# Nanobody design against a bacterial HTH cro/C1-type domain-containing protein

Target sequence: MEGCPSELFSKEEILESDMRVAIMSELIEARYEQGISQKKLEEVSGISQPVIARMETGKTSPQLDTVLKVLASLGKTLAVVRLEQGKS

Starting nanobody: QVQLQESGGGLVMTGGSLRLSCAVSGRTPSPSVMAWFRQAPGKEREFVSGMNWRDGSTYSADSVKDRFTISRDKTKNTVYLQMNSLKPEDTAVYYCAAGEGYLRVLRRYPNLLDYWGQGTQVTVSS

Co-folded model of the target and the binder:
Amino acid sequence: MEGCPSELFSKEEILESDMRVAIMSELIEARYEQGISQKKLEEVSGISQPVIARMETGKTSPQLDTVLKVLASLGKTLAVVRLEQGKS
Amino acid sequence: QVQLQESGGGLVMTGGSLRLSCAVSGRTPSPSVMAWFRQAPGKEREFVSGMNWRDGSTYSADSVKDRFTISRDKTKNTVYLQMNSLKPEDTAVYYCAAGEGYLRVLRRYPNLLDYWGQGTQVTVSS
């Protein structure tokens, strides 16, 4: 860690925020690339259209279960990978 | 209820600079994304540069990223586009746009941006 005790934000906080934005961007882009409406996505995922609409605005942080269900309906999922080090 | 007003356009010689401004007014003063688009005659509107208002992060199209810089003044709810090393290819009407969501999505799907200004003409002569 390059930081000193005086740093305002931890590297974990910055990494978490970037990942949340990336995941949500991938989810929304997948919906548009597939030409699927929020209503159709509701039908396939079981997640209500108002919830999908709110998560796409970026104003709320959806629960992980919700994200996974919507991603699955778009043919996508999440994987946990090692950070930069590559090995345990 | 959000209104966007661009200013700062005009005629400039190749190699010159201009700074565009976009003032935001209305009841909801802080949309989550602000972006600049441009449209040359006979061409489709294209993304130029954008900003996530919440954290100040930016993204610019490859064609302009080393010449144009987007910035903001949080106290005035104003976004700027500093355009340097202008080329005739930069001639277009420049539009400010705003909306809710993620910049990565909104720059690819601009119809999702709720608010658009009327545009300001930038003309770069050779």
């Amino acid at each position: 860690m390059e930081g000193c005790p005086s740093e305002l934000f931890s590297k974990e906080e910055i990494l978490e925020s970037d990942m949340r934005v990336a995941i949500m961007s991938e989810l929304i882009e997948a919906r548009y690339e597939q030409g699927i409406s929020q209503k159709k996505l509701e039908e396939v995922s079981g997640i209500s259209q108002p919830v999908i609409a709110r998560m796409e605005t970026g104003k709320t942080s959806p629960q992980l279960d919700t994200v996974l269900k919507v991603l699955a309906s778009l043919g996508k999922t999440l994987a946990v990978v090692r950070l930069e080090q590559g090995k345990s | 209820q959000v209104q966007l007003q661009e200013s700062g356009g005009g005629l400039v010689m190749t190699g010159g600079s201009l700074r565009l401004s976009c003032a935001v007014s209305g009841r909801t003063p802080s949309p989550s994304v602000m972006a600049w688009f441009r449209q040359a005659p006979g061409k489709e509107r294209e993304f130029v540069s954008g900003m996530n208002w919440r954290d100040g992060s930016t993204y610019s199209a490859d064609s302009v990223k080393d010449r144009f810089t987007i910035s903001r003044d949080k106290t005035k709810n104003t976004v700027y586009l500093q355009m340097n090393s202008l080329k005739p290819e930069d001639t277009a009407v420049y539009y400010c746009a705003a909306g809710e969501g993620y910049l990565r999505v909104l720059r690819r799907y601009p119809n999702l941006l709720d608010y658009w200004g009327q545009g300001t003409q930038v003309t770069v002569s050779s």

The site comprised a target helix bearing Val21, Met24, Ser25, Glu26, Ile28, Glu29, Tyr32 and Glu33, and a second stretch where helical Glu56 and Thr57 lead into a loop at Gly58 and Lys59. The starting nanobody approached it mainly through CDR3. Both chains are numbered sequentially, without an antibody numbering scheme.

All structures and binding effects here are computed estimates that only experiments could confirm. Each variant was built on and compared with the best design so far, called the working design.

## 1. S32N

S32N in CDR1 was predicted to weaken binding and was dropped. Ser32 had only grazed the target's Thr57. With the larger asparagine, the complex could not be modelled reliably, so the cause remained unclear.

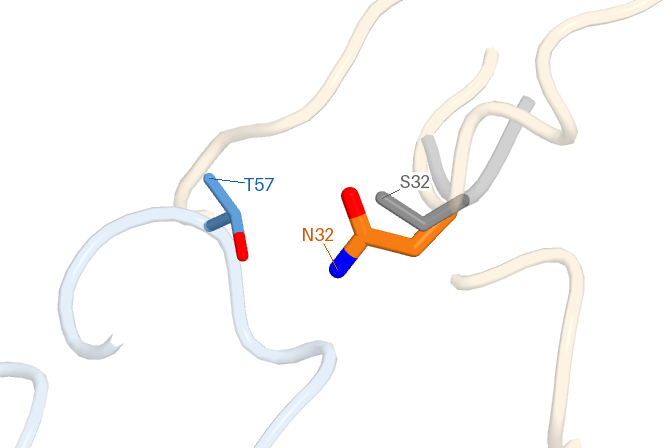
S32N overlaid on the earlier pose near target Thr57, with the old side chain gray, the new one orange and target residues blue. Only one of the repeated predictions is pictured each time, with dashes for its possible hydrogen bonds; the text goes by what most predictions agree on, which may be fewer bonds.

## 2. S30D, V33N, M34I

Together, these CDR1 mutations were predicted to strengthen binding, and all were carried forward. None of the positions touched the target consistently before or after. An effect on loop shape is possible, but the contacts did not explain the gain.

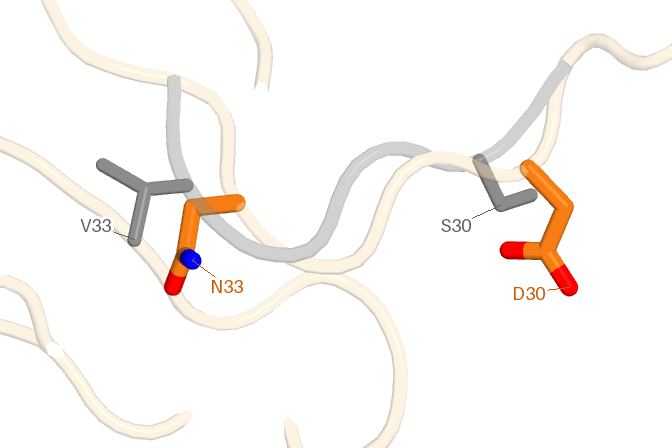
S30D and V33N, with no target residue close enough to draw.

## 3. Y102S, R108P, Y109G

Predicted binding weakened sharply with these CDR3 mutations, which were discarded. Tyr102 had rested against target Val21, Met24, Ile28 and Gly58, Arg108 had formed salt bridges with Glu29 and Glu33, and Tyr109 had leaned on Tyr32. No dependable pose emerged, plausibly because aromatic surface and positive charge were removed at once.

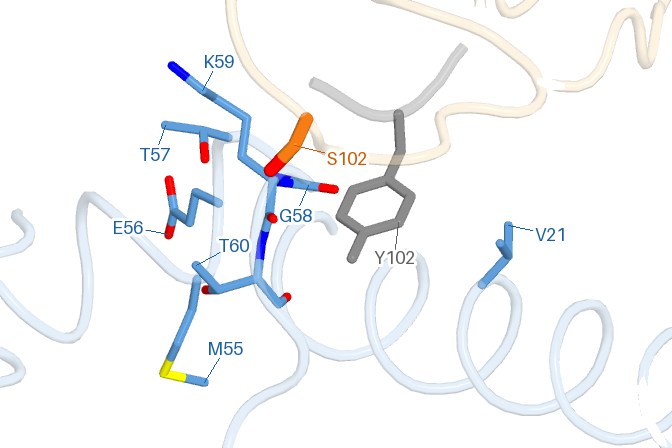
Y102S overlaid on the earlier pose, with target Val21 and Met55 through Thr60.

## 4. R104H

R104H in CDR3 was predicted to weaken binding greatly, so arginine stayed. It had lain along target Ser25 and Glu26 and paired its charge with Glu26 and Glu29. The variant's placement was uncertain, but histidine, shorter and mostly neutral, probably could not bridge those glutamates.

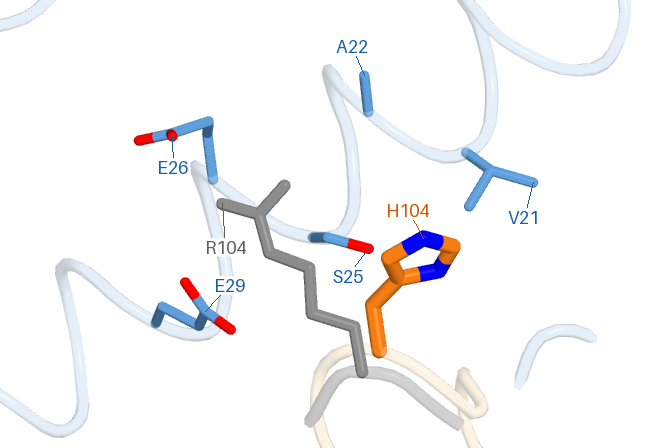
R104H beside target Ser25, Glu26 and Glu29.

## 5. T58R

T58R in CDR2 was predicted to strengthen binding and joined the working design. Neither side chain made a lasting target contact. Elsewhere, binder Asp55 settled against target Val21, while binder Glu100 lost contact with Thr57. The benefit therefore appeared indirect.

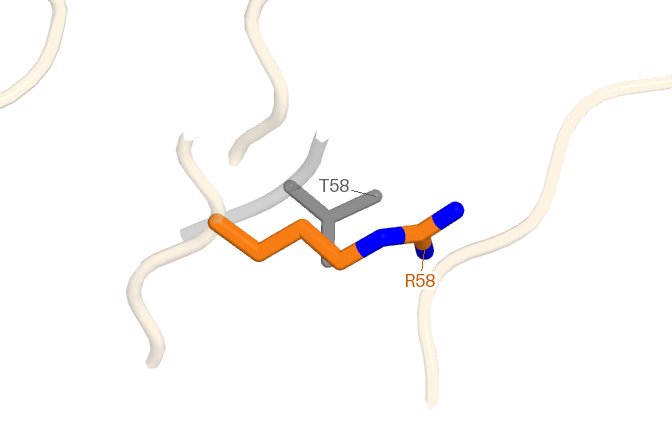
T58R, with no target residue near enough to show.

## 6. Y102R

Much weaker binding was predicted for Y102R, and it was rejected. Tyr102 had covered the target's nonpolar Val21, Met24 and Ile28 patch and, in this working design, hydrogen-bonded to Arg20. The variant had no reliable pose. Arginine likely fitted poorly because it replaced a broad ring with a positive charge near another arginine.

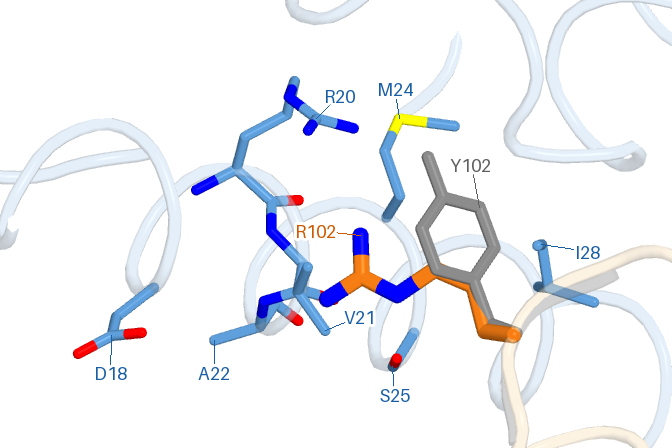
Y102R overlaid on the earlier pose, with target Arg20, Val21, Met24 and Ile28.

## 7. S32N, W53L, D55S

This combination left predicted binding essentially unchanged and was not kept. Unlike Ser32, Asn32 hydrogen-bonded to the target's Thr57 backbone and touched Lys59. Binder Asp30 gained a backbone hydrogen bond to Lys59, and Glu100 gained a salt bridge there and contact with Thr57.

In CDR2, Ser55 lost the Val21 contact, while position 53 had no stable contact with either side chain. Gains and losses may have cancelled.

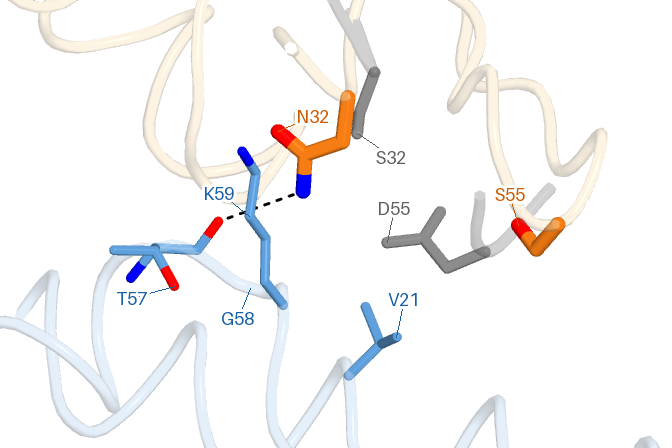
S32N and D55S with target Val21, Thr57, Gly58 and Lys59.

## 8. R54Y, R104N, Y109K

These mutations were predicted to weaken binding severely and were set aside. Binder Arg54 had lain against target Lys59, Arg104 had paired with Glu26 and Glu29, and Tyr109 had contacted Tyr32. No trustworthy pose remained. Losing Arg104 was a plausible contributor, given variant 4, but the effects could not be separated.

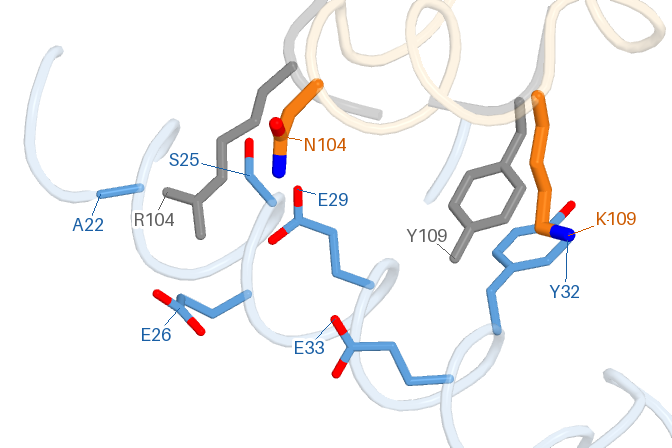
R104N and Y109K overlaid on the earlier pose, with target Glu26, Glu29 and Tyr32.

## 9. Y102H

Y102H brought a large predicted weakening of binding, so tyrosine remained. The model could not place the variant with confidence. Histidine is aromatic but smaller and more polar, suggesting that a ring alone could not replace tyrosine's coverage of the target's nonpolar patch or its reach to Arg20.

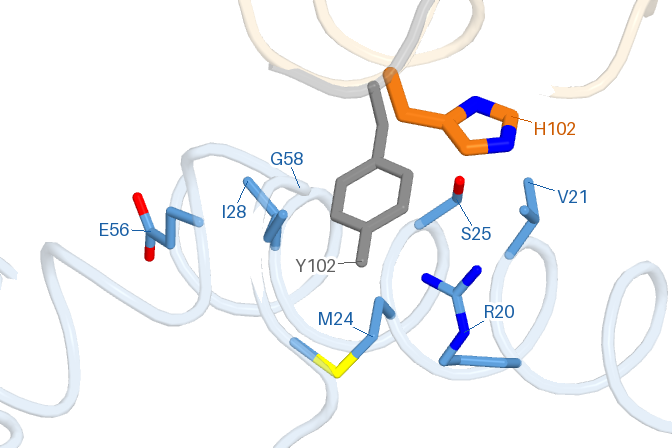
Y102H overlaid on the earlier pose, with target Arg20, Val21, Met24 and Ile28.

## 10. D55Y, E100T, Y109M

Binding was predicted to be far weaker with this set, which was dropped. The nanobody shifted: Tyr55 met target Ser17 instead of Val21, Thr100 still touched Lys59, and Met109 reached Ile28 and Glu56 as well as Tyr32.

Binder Tyr102 gained contacts with Glu56 and the Met55 backbone, and Arg108 with Tyr32. However, Arg54 left Lys59, and Arg104 no longer lay against Ser25 and Glu26. The new contacts apparently did not compensate for the displaced ones.

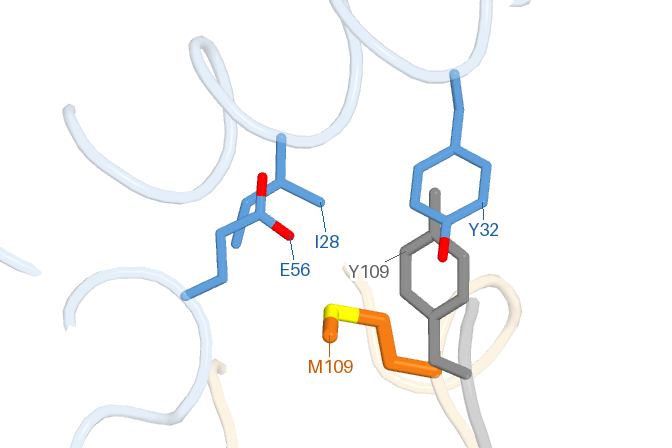
Y109M with target Ile28, Tyr32 and Glu56, the old binder overlaid on the new pose.

## 11. S57M, G101T, Y102I

This variant was predicted to weaken binding substantially and went no further. Binder Ser57 had only brushed target Val21, whereas Gly101 had shared a backbone hydrogen bond with Thr57 and Tyr102 had filled the nonpolar patch. The pose became uncertain. Branched isoleucine may have been a poor substitute for the flat ring, though the other mutations could also have contributed.

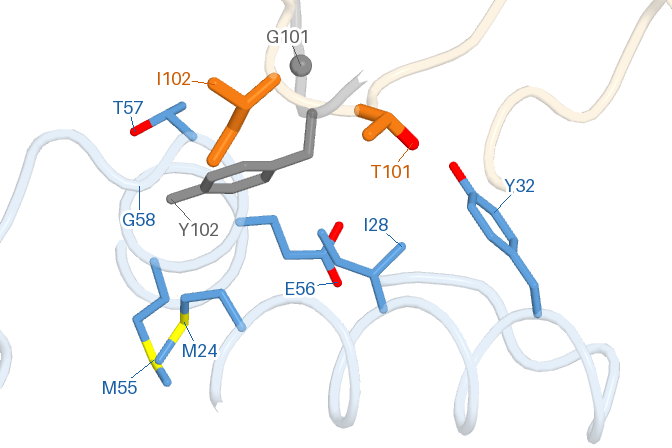
Y102I and G101T with target Met24, Ile28, Thr57 and Gly58.

## 12. E100W

E100W in CDR3 was predicted to weaken binding markedly and was rejected. Glu100 had sat against target Lys59, which offered a complementary charge. Tryptophan gave no credible pose, perhaps because it added bulk while removing that attraction.

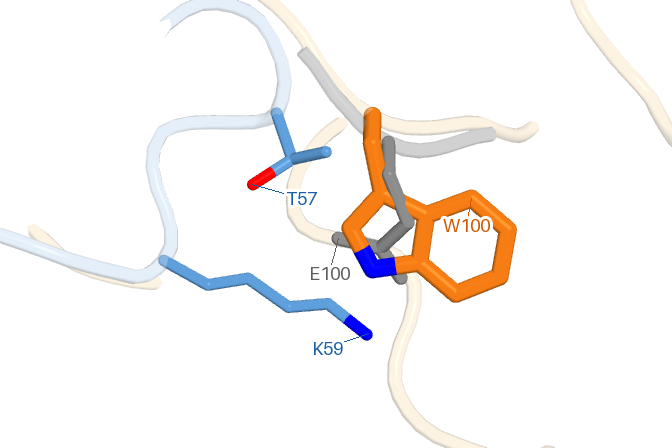
E100W overlaid on the earlier pose, with target Thr57 and Lys59.

## 13. D55V

Weaker binding was predicted for D55V, so aspartate was retained. Asp55 had contacted target Val21, but Val55 only skimmed Ser17. A more hydrophobic residue thus did not improve contact with a hydrophobic neighbour. Serine and tyrosine had also lost Val21, hinting that aspartate helped position CDR2.

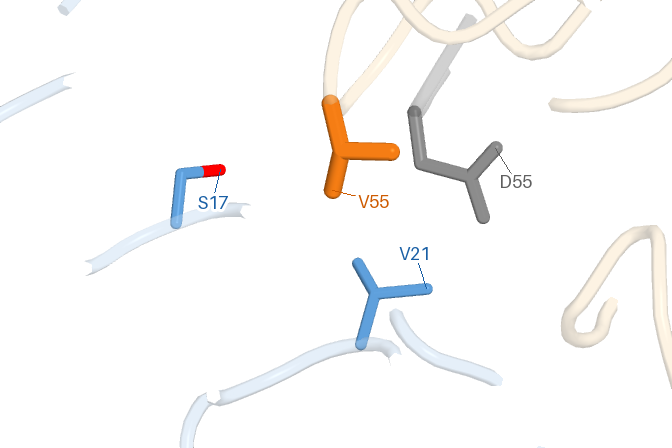
D55V near target Ser17 and Val21.

## 14. D55Y, Y102T, L112I

Together these were predicted to weaken binding greatly, and none was adopted. They altered binder Asp55 at target Val21, Tyr102 on the nonpolar patch and Leu112 at Tyr32, leaving no convincing pose. The result fitted the other Tyr102 replacements but said little about Leu112 alone.

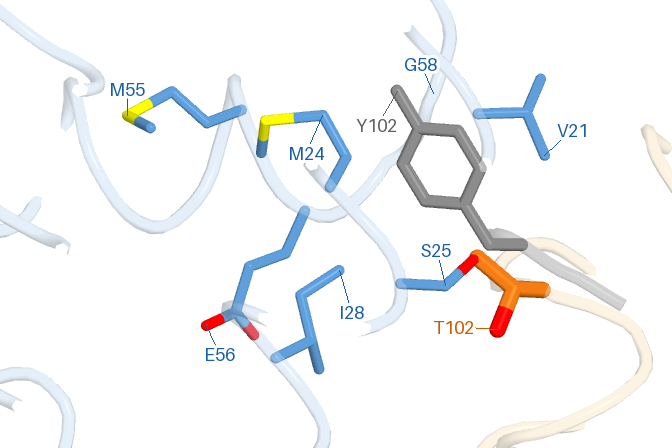
Y102T overlaid on the earlier pose, with target Val21, Met24, Ile28 and Gly58.

## 15. E100Y

Predicted binding fell steeply with E100Y, and glutamate stayed. The residue that had met target Lys59 became neutral and aromatic, and the complex could not be placed reliably. Alongside the tryptophan and threonine variants, this suggested that negative charge mattered here, although size may also have played a part.

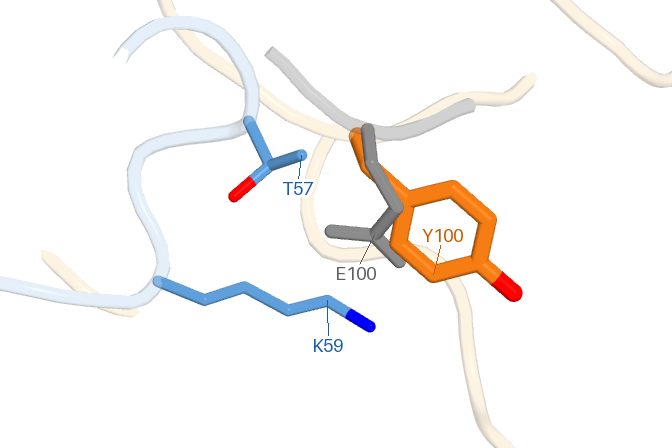
E100Y overlaid on the earlier pose, with target Thr57 and Lys59.

## 16. S32N, G101S, D114Q

These mutations were predicted to strengthen binding and entered the working design. Asn32 hydrogen-bonded to the backbone of target Thr57 and Gly58, where Ser32 had made no consistent contact. Ser101 kept glycine's backbone bond to Thr57 and added a hydrogen bond to the Glu56 backbone. Position 114 had no stable contact before or after.

Binder Asp30 and Arg54 also gained hydrogen bonds with Lys59, and Glu100 regained Thr57. Small polar side chains seemed to suit the backbone exposed at the end of the target helix. No single mutation could take the credit, especially as S32N had now appeared in weaker, unchanged and stronger predictions.

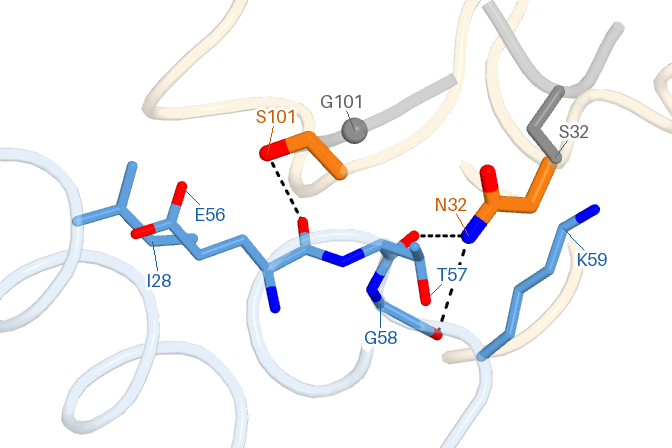
G101S and S32N with target Glu56, Thr57, Gly58 and Lys59.

## 17. D30Y, G56S, R108S

A pronounced weakening of binding was predicted for this set, which was discarded. Tyr30 lost Asp30's backbone hydrogen bond and only grazed target Lys59. Ser108 gave up arginine's salt bridges to Glu29 and Glu33, keeping just a faint touch on Glu29. Binder position 56 made no lasting contact either way. The lost charge pairing was a likely contributor, though it was not isolated.

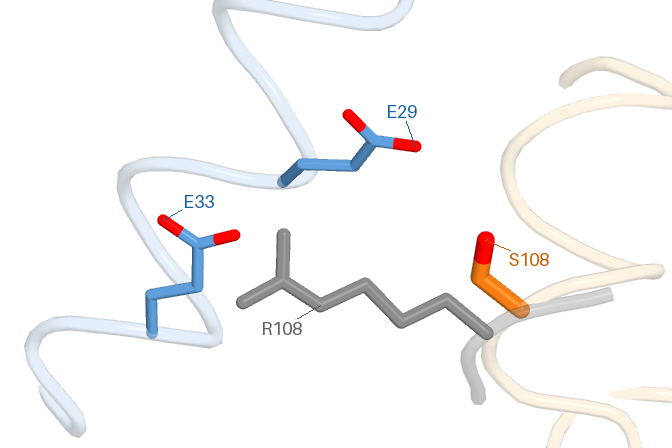
R108S beside target Glu29 and Glu33.

## The resulting design

Variant 16 was the best overall, carrying S30D, S32N, V33N, M34I, T58R, G101S and D114Q. It was predicted to bind much more strongly than the starting nanobody, with moderate confidence in the modelled interface.

Final sequence: QVQLQESGGGLVMTGGSLRLSCAVSGRTPDPNNIAWFRQAPGKEREFVSGMNWRDGSRYSADSVKDRFTISRDKTKNTVYLQMNSLKPEDTAVYYCAAGESYLRVLRRYPNLLQYWGQGTQVTVSS

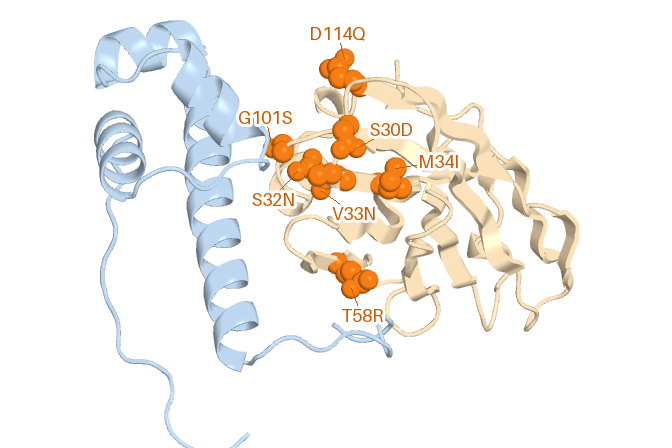
The final complex, with the target pale blue, the binder pale orange and side chains that differ from the start as orange spheres.

## What the predictions favor

The predictions favored a large aromatic residue, Tyr102, over the target's Val21, Met24 and Ile28, and a long positive one, Arg104, between Glu26 and Glu29. Single substitutions supported both, as they did acidic Glu100 beside target Lys59 and, less strongly, Asp55 at Val21.

Binder Arg108 paired with Glu29 and Glu33, while Tyr109 and Leu112 covered target Tyr32, but these were changed only in combinations. Val105, against target Ser25 and Ile28, was never varied. The target backbone from Glu56 to Lys59 appeared to suit hydrogen-bond partners, supplied by binder Asp30, Asn32, Arg54 and Ser101.

The predictions argued against replacing Tyr102 with smaller or charged residues, removing the arginines facing the target's glutamates, and putting bulky aromatics at position 100. They favored keeping that CDR3 core while adjusting the polar contacts and loop residues around it.